A nanobody against the ribonuclease P protein component

One arginine stood out at this site, projecting from a helix of the target amid several residues of the binder's CDR3 loop, with a strand alongside. The target was the ribonuclease P protein component from Alphaproteobacteria, and the binder was a nanobody. All structures and outcomes here were computed, not measured.

Target sequence: MSLPHLKKRKEFLAANKAPYQARPSVVVQCRARNDETDDMRIGFTATKKTGNAVARNRAKRRMREAARALLPQHGRPGHDYVFIARDATKSCDWQGLLDDVKRALIRLSPKV

Starting nanobody: EVQLLESGGGEVQPGGSLRLSCAASGFTVSTSLLSWYRQAPGKQREWVSTINSAGNINYAESVKGRFTISRDNAKNTLYLQMSSLRAEDTAVYYCAKIDILRPGDYEIFKYYWGQGTLVTVKP

Here is the predicted structure of the unmutated complex.
Amino acid sequence: MSLPHLKKRKEFLAANKAPYQARPSVVVQCRARNDETDDMRIGFTATKKTGNAVARNRAKRRMREAARALLPQHGRPGHDYVFIARDATKSCDWQGLLDDVKRALIRLSPKV
Amino acid sequence: EVQLLESGGGEVQPGGSLRLSCAASGFTVSTSLLSWYRQAPGKQREWVSTINSAGNINYAESVKGRFTISRDNAKNTLYLQMSSLRAEDTAVYYCAKIDILRPGDYEIFKYYWGQGTLVTVKP
């Protein structure tokens, strides 16, 4: 059994025109893959503007845990997501981060 | 190979109850991230409920208080107990297994679906 092709993860993160929602503690981008699969693929990024390596790793960890809590409920199968850290991501109140992610995911879902 | 087989759908009067079953093979229900989804005619598939490997449960607001997700480890089966059924609950119900894969710094939520079971709540 092999994992999906790892070399495509950088290409996945290079989406430059994807719809996004910027919240006080996080930015979430989303785009459809249109590849007949239902998988969700999720990337996490933090630039040097969000702090040193320790701060960036904490921010990514917090975003990963928020994604695991909320994407089963509010994510769209067949879509790619990128979570982008902001300055507050590493240290804001946990419920506040969850609320920001949830609101971003809902706003990224088209109305039926 | 991972397989999910839904059953228990049928016709029911408003206010009635049904229990859906999802028989699993190729994996262990008790340690899996499992969900129910439903799809009404002409609508997108919608999330109903999730139980994670730790046993934590979440419901969509539209079904909270009326539906109960559970699992039977001995039978390797996931259930959805539905009560106080309404016309808007009419849909094909799907169970899903979600694998979380971590290739490097990325996560992939991989879905495995059953074939679905139809629930019809009569007008």
């Amino acid at each position: 059994m092999s994992l999906p092709h790892l070399k495509k993860r950088k290409e996945f993160l290079a989406a430059n025109k994807a719809p996004y929602q910027a919240r006080p503690s996080v930015v979430v981008q989303c785009r459809a893959r249109n590849d007949e699969t239902d998988d969700m693929r999720i990337g996490f990024t933090a630039t040097k503007k969000t702090g040193n390596a320790v701060a960036r790793n904490r921010a990514k960890r917090r975003m990963r845990e928020a994604a695991r809590a909320l994407l089963p409920q509010h994510g769209r199968p067949g879509h790619d997501y990128v979570f982008i850290a902001r300055d507050a991501t590493k240290s804001c109140d946990w419920q506040g981060l969850l609320d920001d992610v949830k609101r971003a995911l809902i706003r990224l879902s088209p109305k039926v | 190979e991972v397989q999910l087989l839904e059953s228990g759908g049928g016709e029911v009067q408003p206010g009635g109850s049904l229990r859906l079953s999802c028989a699993a093979s190729g994996f262990t229900v008790s340690t899996s991230l499992l969900s129910w989804y439903r799809q009404a005619p002409g609508k997108q598939r919608e999330w109903v409920s999730t139980i994670n490997s730790a046993g934590n449960i979440n419901y969509a607001e539209s079904v909270k208080g009326r539906f109960t997700i559970s699992r039977d480890n001995a039978k390797n089966t996931l259930y959805l107990q539905m009560s106080s059924l309404r016309a808007e609950d009419t849909a094909v119900y799907y169970c899903a297994k979600i694998d979380i894969l971590r290739p490097g710094d990325y996560e992939i939520f991989k879905y495995y679906w059953g074939q679905g079971t139809l629930v019809t709540v009569k007008p």

Numbering ran sequentially along each chain, without an antibody scheme. Every substitution was made in the nanobody, on the best design so far, called the template.

1. Leu33Ile/Phe109Ile ranked worse than the start. In CDR3, Phe109 had rested against target Met40, Ile42, Arg68, Leu71 and Pro72. Isoleucine kept the backbone hydrogen bond to Met40 but fell short of Arg68 and Pro72, while position 33 in CDR1 lost its faint touch on Pro72. Poorer filling at 109 seemed the likelier cause, though neither substitution was isolated.

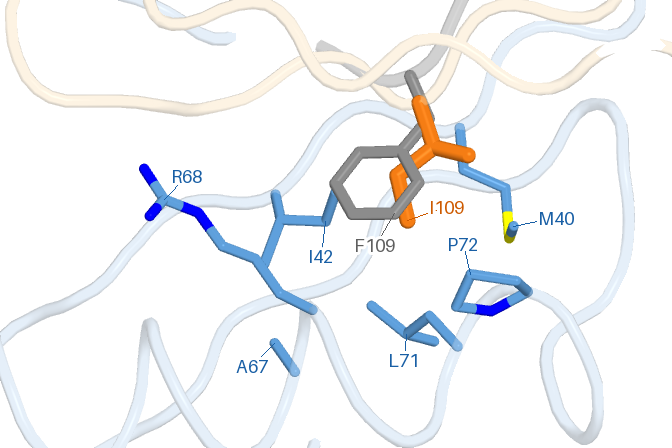
Phe109Ile near target Met40, Ile42, Arg68 and Pro72, with the old side chain gray, the new one orange and target residues blue. Here and below, any dashes link polar atoms that lie close in one sampled model; some don't hold up in repeat predictions, and the text doesn't count them.

2. Asp105Ser/Tyr106Trp ranked about the same, so the start remained the template. Position 105 only grazed the target in either form. Tyr106 had lain against target Arg9, Phe12 and Gly43, whereas tryptophan met Leu6, Arg41, Ile42 and Gly43, perhaps an even trade.

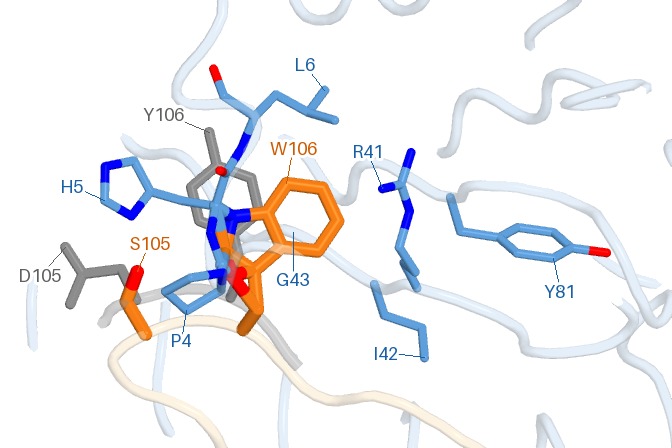
Asp105Ser/Tyr106Trp near target Leu6, Arg41, Ile42 and Gly43.

3. Leu101Val/Arg102Thr ranked better and became the template. In CDR3, Arg102 had held a positive charge close to target Arg68, and threonine offered a hydrogen bond instead. Relief of that repulsion plausibly outweighed valine's loss of contact with target Leu3. Elsewhere, binder Leu33 and Tyr37 settled against target Pro72 and Pro77 respectively, while Phe109 left Arg68.

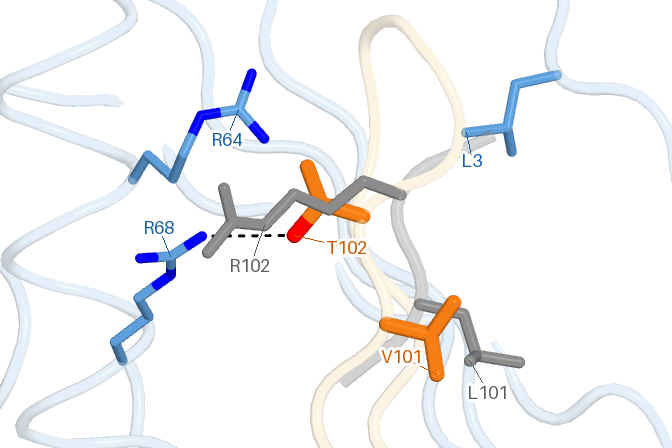
Leu101Val/Arg102Thr near target Leu3, Arg64 and Arg68.

4. With Asn58Ser/Tyr111Gly, the design ranked worse. Tyr111 in CDR3 had covered target Asp38, Met40 and Pro77, and glycine, lacking a side chain, made no lasting contact. In CDR2, serine only brushed target Gln73, where asparagine had packed. The missing ring was probably the greater loss.

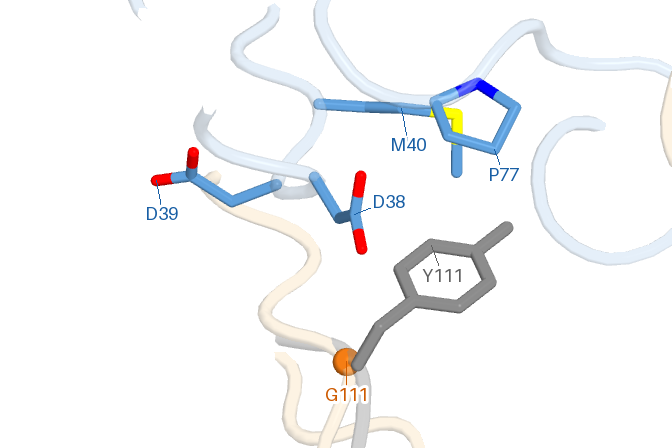
Tyr111Gly near target Asp38, Asp39, Met40 and Pro77.

5. Thr102Asp/Tyr106Asp also ranked worse. The contacts did not explain this: Asp102 replaced a hydrogen bond with salt bridges to target Arg64 and Arg68, and Asp106 pressed against target Ile42 and Gly43, which the template's tyrosine only skimmed. Stripping water from the new carboxylates may have cost more than those contacts returned.

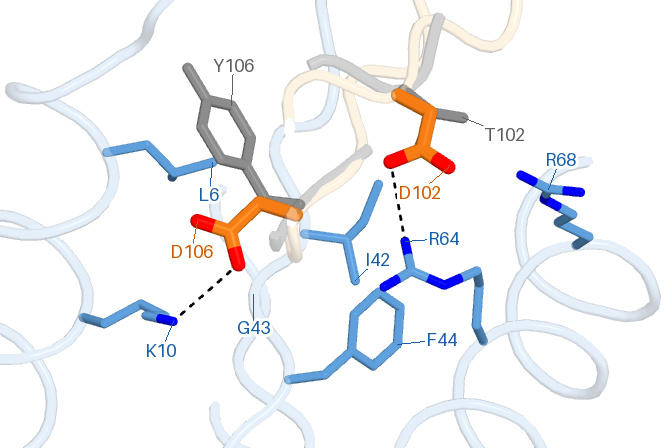
Thr102Asp/Tyr106Asp near target Ile42, Gly43, Arg64 and Arg68.

6. The Asn58Ser/Ile100Trp variant ranked worse than the template. Ile100 in CDR3 had hardly reached target Arg68, and tryptophan spread over target Phe44, Arg64 and Arg68. However, Arg68 lost its hydrogen bond to binder Thr102 and its packing with binder Glu107, suggesting that the bulky ring crowded its neighbours. Serine again loosened the contact with target Gln73.

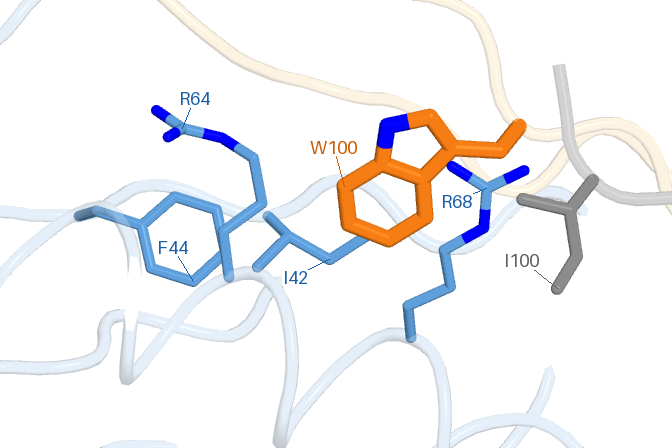
Ile100Trp near target Phe44, Arg64 and Arg68.

7. Ser35Val/Asn58Ser left the ranking essentially unchanged and was not kept. Position 35 in CDR1 stayed at the fringe of target Pro72, and this time Ser58 formed a hydrogen bond to target Gln73. Serine therefore looked tolerable at 58, which pointed suspicion at its partner substitutions in variants 4 and 6.

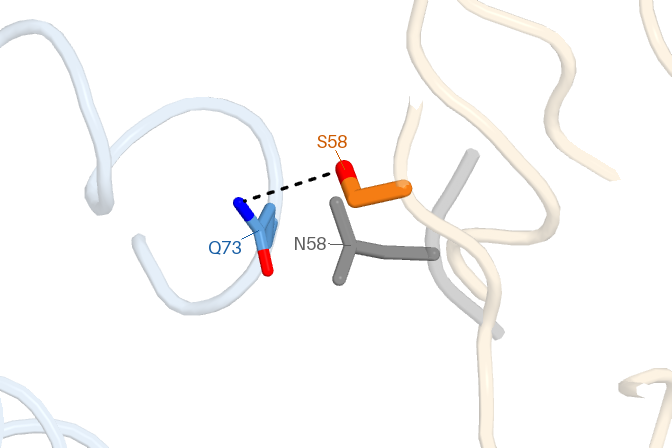
Asn58Ser beside target Gln73.

8. Phe109Asn, on its own, ranked far worse. The variant could not be placed reliably on the target, so there were no new contacts to read. A small polar amide was presumably a poor replacement for a ring on the hydrophobic patch of target Met40, Ile42, Leu71 and Pro72.

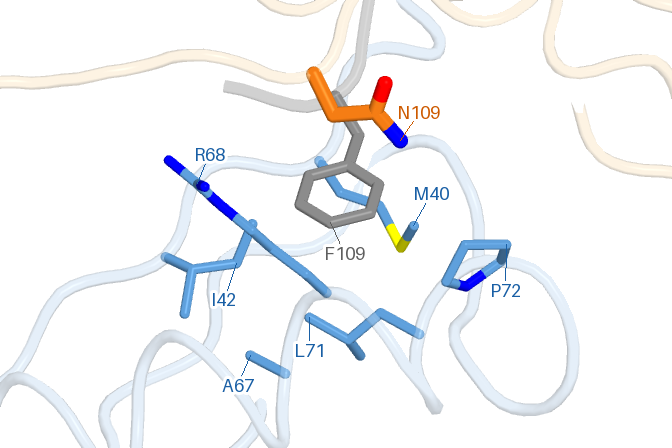
Phe109Asn, overlaid on the template's pose, near target Met40, Ile42, Leu71 and Pro72.

9. Glu107Asp/Lys110Arg ranked better, and both CDR3 substitutions were carried forward. The shorter Asp107 kept the backbone hydrogen bond to target Ile42 and the salt bridges to Arg64 and Arg68, while its packing moved from Arg68 to Ile42 and Phe44. Arg110 lay against target Asp39, as lysine had, and added a salt bridge. With both charges preserved, the gain probably came from geometry at either or both positions.

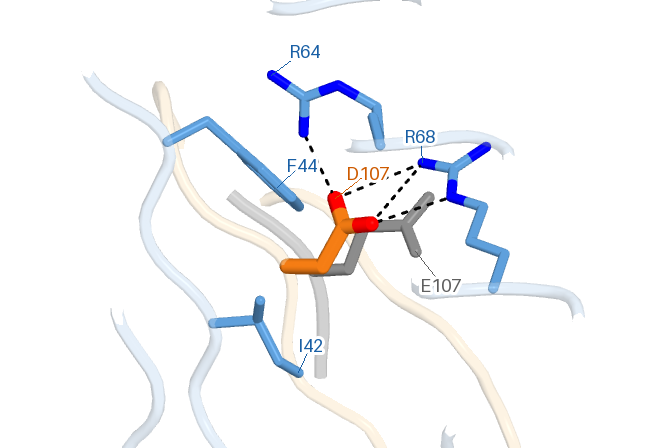
Glu107Asp near target Ile42, Phe44, Arg64 and Arg68.

10. Asn58Gly/Asp107Asn ranked far worse than the new template. Asn107 retained aspartate's backbone bond and packing but, being neutral, lost the salt bridges to target Arg64 and Arg68. Binder Thr102 and Phe109 also let go of Arg68. The lost charge was a persuasive explanation, although Gly58 gave up target Gln73 at the same time.

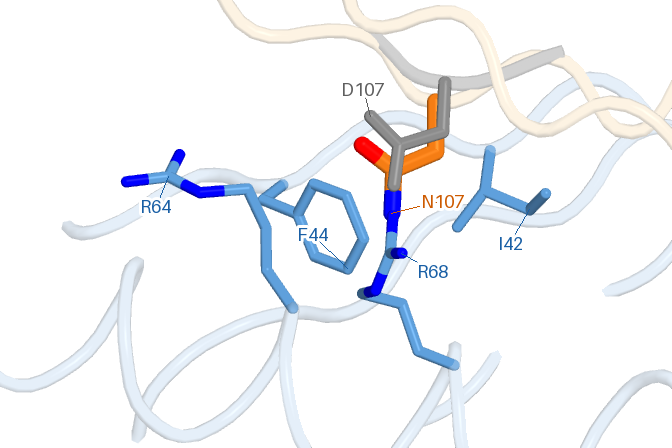
Asp107Asn near target Ile42, Phe44, Arg64 and Arg68.

11. The single substitution Arg110Asn ranked far worse. Arginine had paired with target Asp39, and with asparagine no trustworthy pose emerged. Since lysine had also served here, the position appeared to need length, positive charge or both.

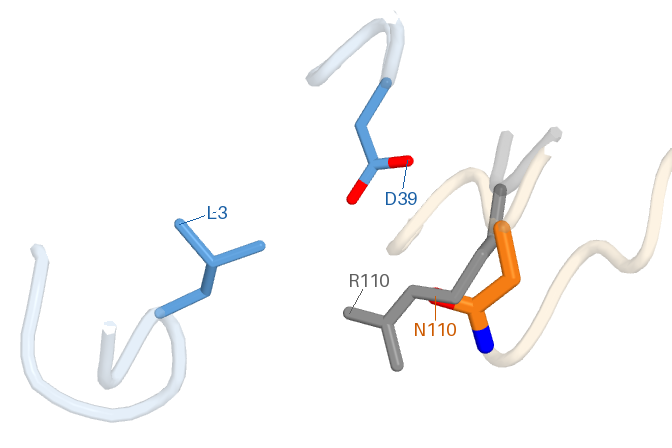
Arg110Asn, overlaid on the template's pose, near target Leu3 and Asp39.

12. Phe109Trp ranked far worse as well. Tryptophan kept every contact of phenylalanine, and only the packing of binder Leu33 on target Pro72 disappeared, so the contacts hardly explained the size of the drop. The larger ring may have fitted the patch awkwardly.

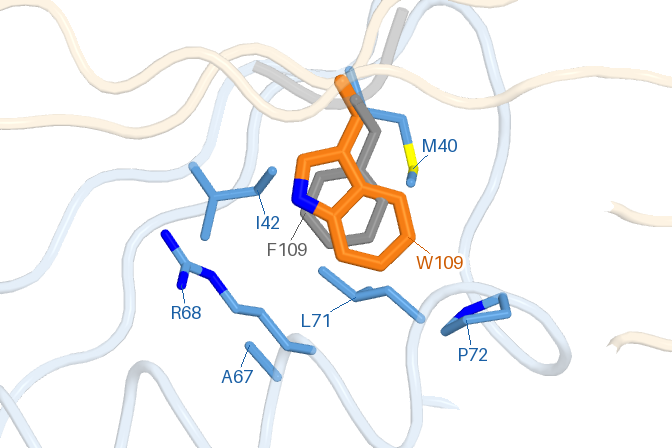
Phe109Trp near target Met40, Ile42, Leu71 and Pro72.

13. Asn58Phe ranked better and gave the next template. Like asparagine, phenylalanine leaned on target Gln73, and over in CDR3, Tyr106 gained contact with target Phe12. The credit belonged to this lone substitution, possibly because a broad ring covered the glutamine more fully.

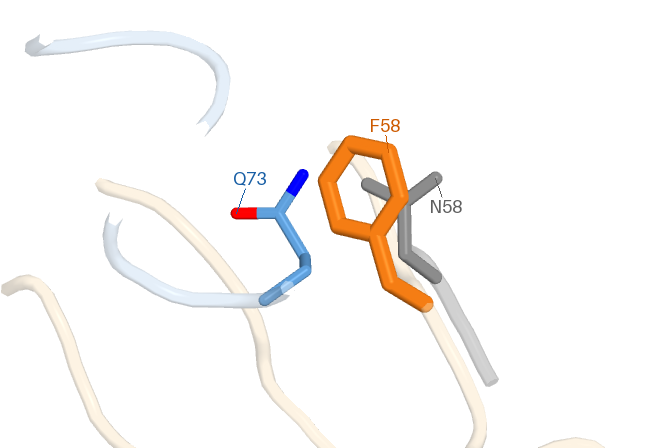
Asn58Phe beside target Gln73.

14. With Tyr106Lys/Tyr111Trp, the design ranked far worse. Trp111 kept tyrosine's contacts with target Asp38, Met40 and Pro77, although binder Tyr37 lost Pro77. Lys106 abandoned target Leu6 and Phe12 and brought a positive charge near Arg64, while binder Asp105 lost a salt bridge to target Arg9. Lysine looked the more damaging change, but the two were not separated.

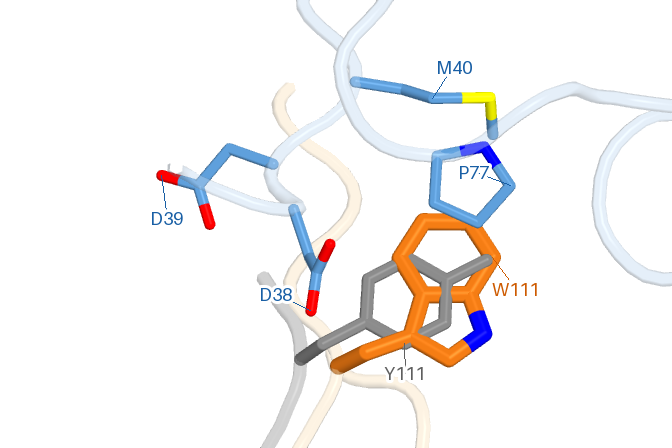
Tyr111Trp near target Asp38, Asp39, Met40 and Pro77.

15. Asp105Glu ranked about level with the template, which stayed in place. Glutamate gave up the salt bridge to target Arg9 and only brushed Phe44 and Arg64. That bridge apparently contributed little, as is common for charge pairs at the edge of an interface.

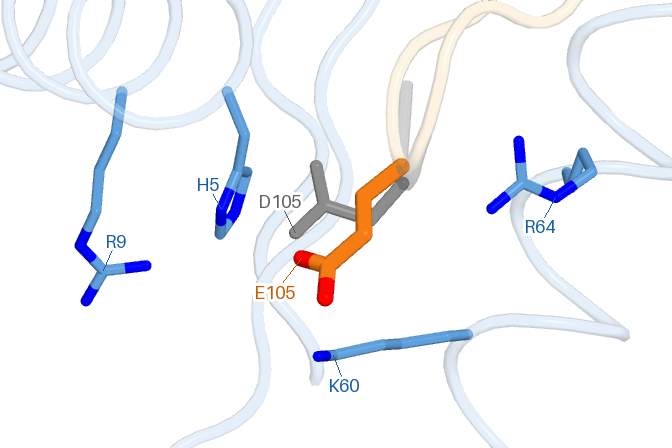
Asp105Glu near target Arg9, Lys60 and Arg64.

16. Ile100Thr/Phe109Tyr ranked far worse. The nanobody shifted on the target: Thr100 lost target Arg68, Tyr109 held neither the hydrophobic patch nor the backbone bond to Met40, and Tyr106 left target Leu6 and Phe12. A hydroxyl may have been unwelcome in that patch, though the change at 100 could have shared the blame.

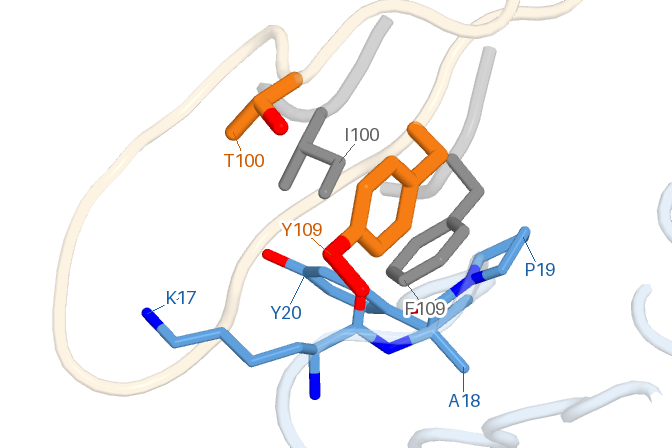
Ile100Thr/Phe109Tyr, with the template overlaid on the variant's pose, near target Lys17, Ala18, Pro19 and Tyr20.

The best design was variant 13, which carried Asn58Phe/Leu101Val/Arg102Thr/Glu107Asp/Lys110Arg. It ranked far better than the start, and its interface was predicted with confidence.

Final nanobody: EVQLLESGGGEVQPGGSLRLSCAASGFTVSTSLLSWYRQAPGKQREWVSTINSAGNIFYAESVKGRFTISRDNAKNTLYLQMSSLRAEDTAVYYCAKIDIVTPGDYDIFRYYWGQGTLVTVKP

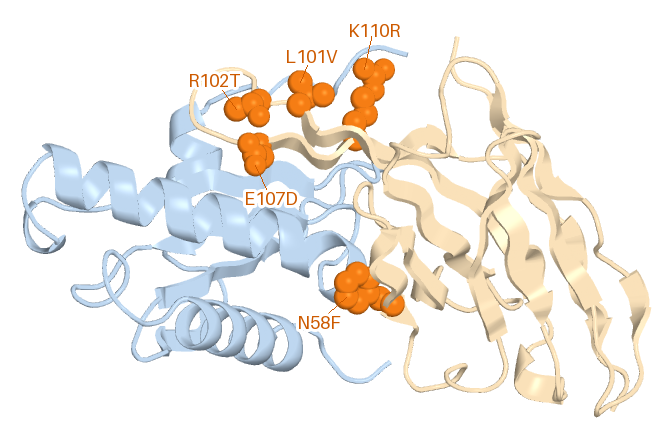
The final complex, with the target pale blue, the binder pale orange and side chains that differ from the start as orange spheres.

So what did this target want? The predictions favored a CDR3 whose backbone, at 107 and 109, paired with the target strand at Ile42 and Met40. They favored phenylalanine at 109 on the hydrophobic patch, where every variant with a smaller, larger or more polar residue ranked worse. Around it, they preferred an acid at 107 facing target Arg64 and Arg68, and a long basic residue at 110 beside target Asp39. Aspartate with arginine was the best pair tried, although the final model showed Arg110 packing without its salt bridge.

Further out, the predictions favored neutral threonine at 102, tyrosine at 111, an aromatic ring at 106 and phenylalanine at 58 against target Gln73, while 105 was tolerant. The things to avoid appeared to be positive charge near the target's arginines, loss of the acid at 107 and excess bulk at 100 or 109. Extra contacts alone did not ensure better predicted binding.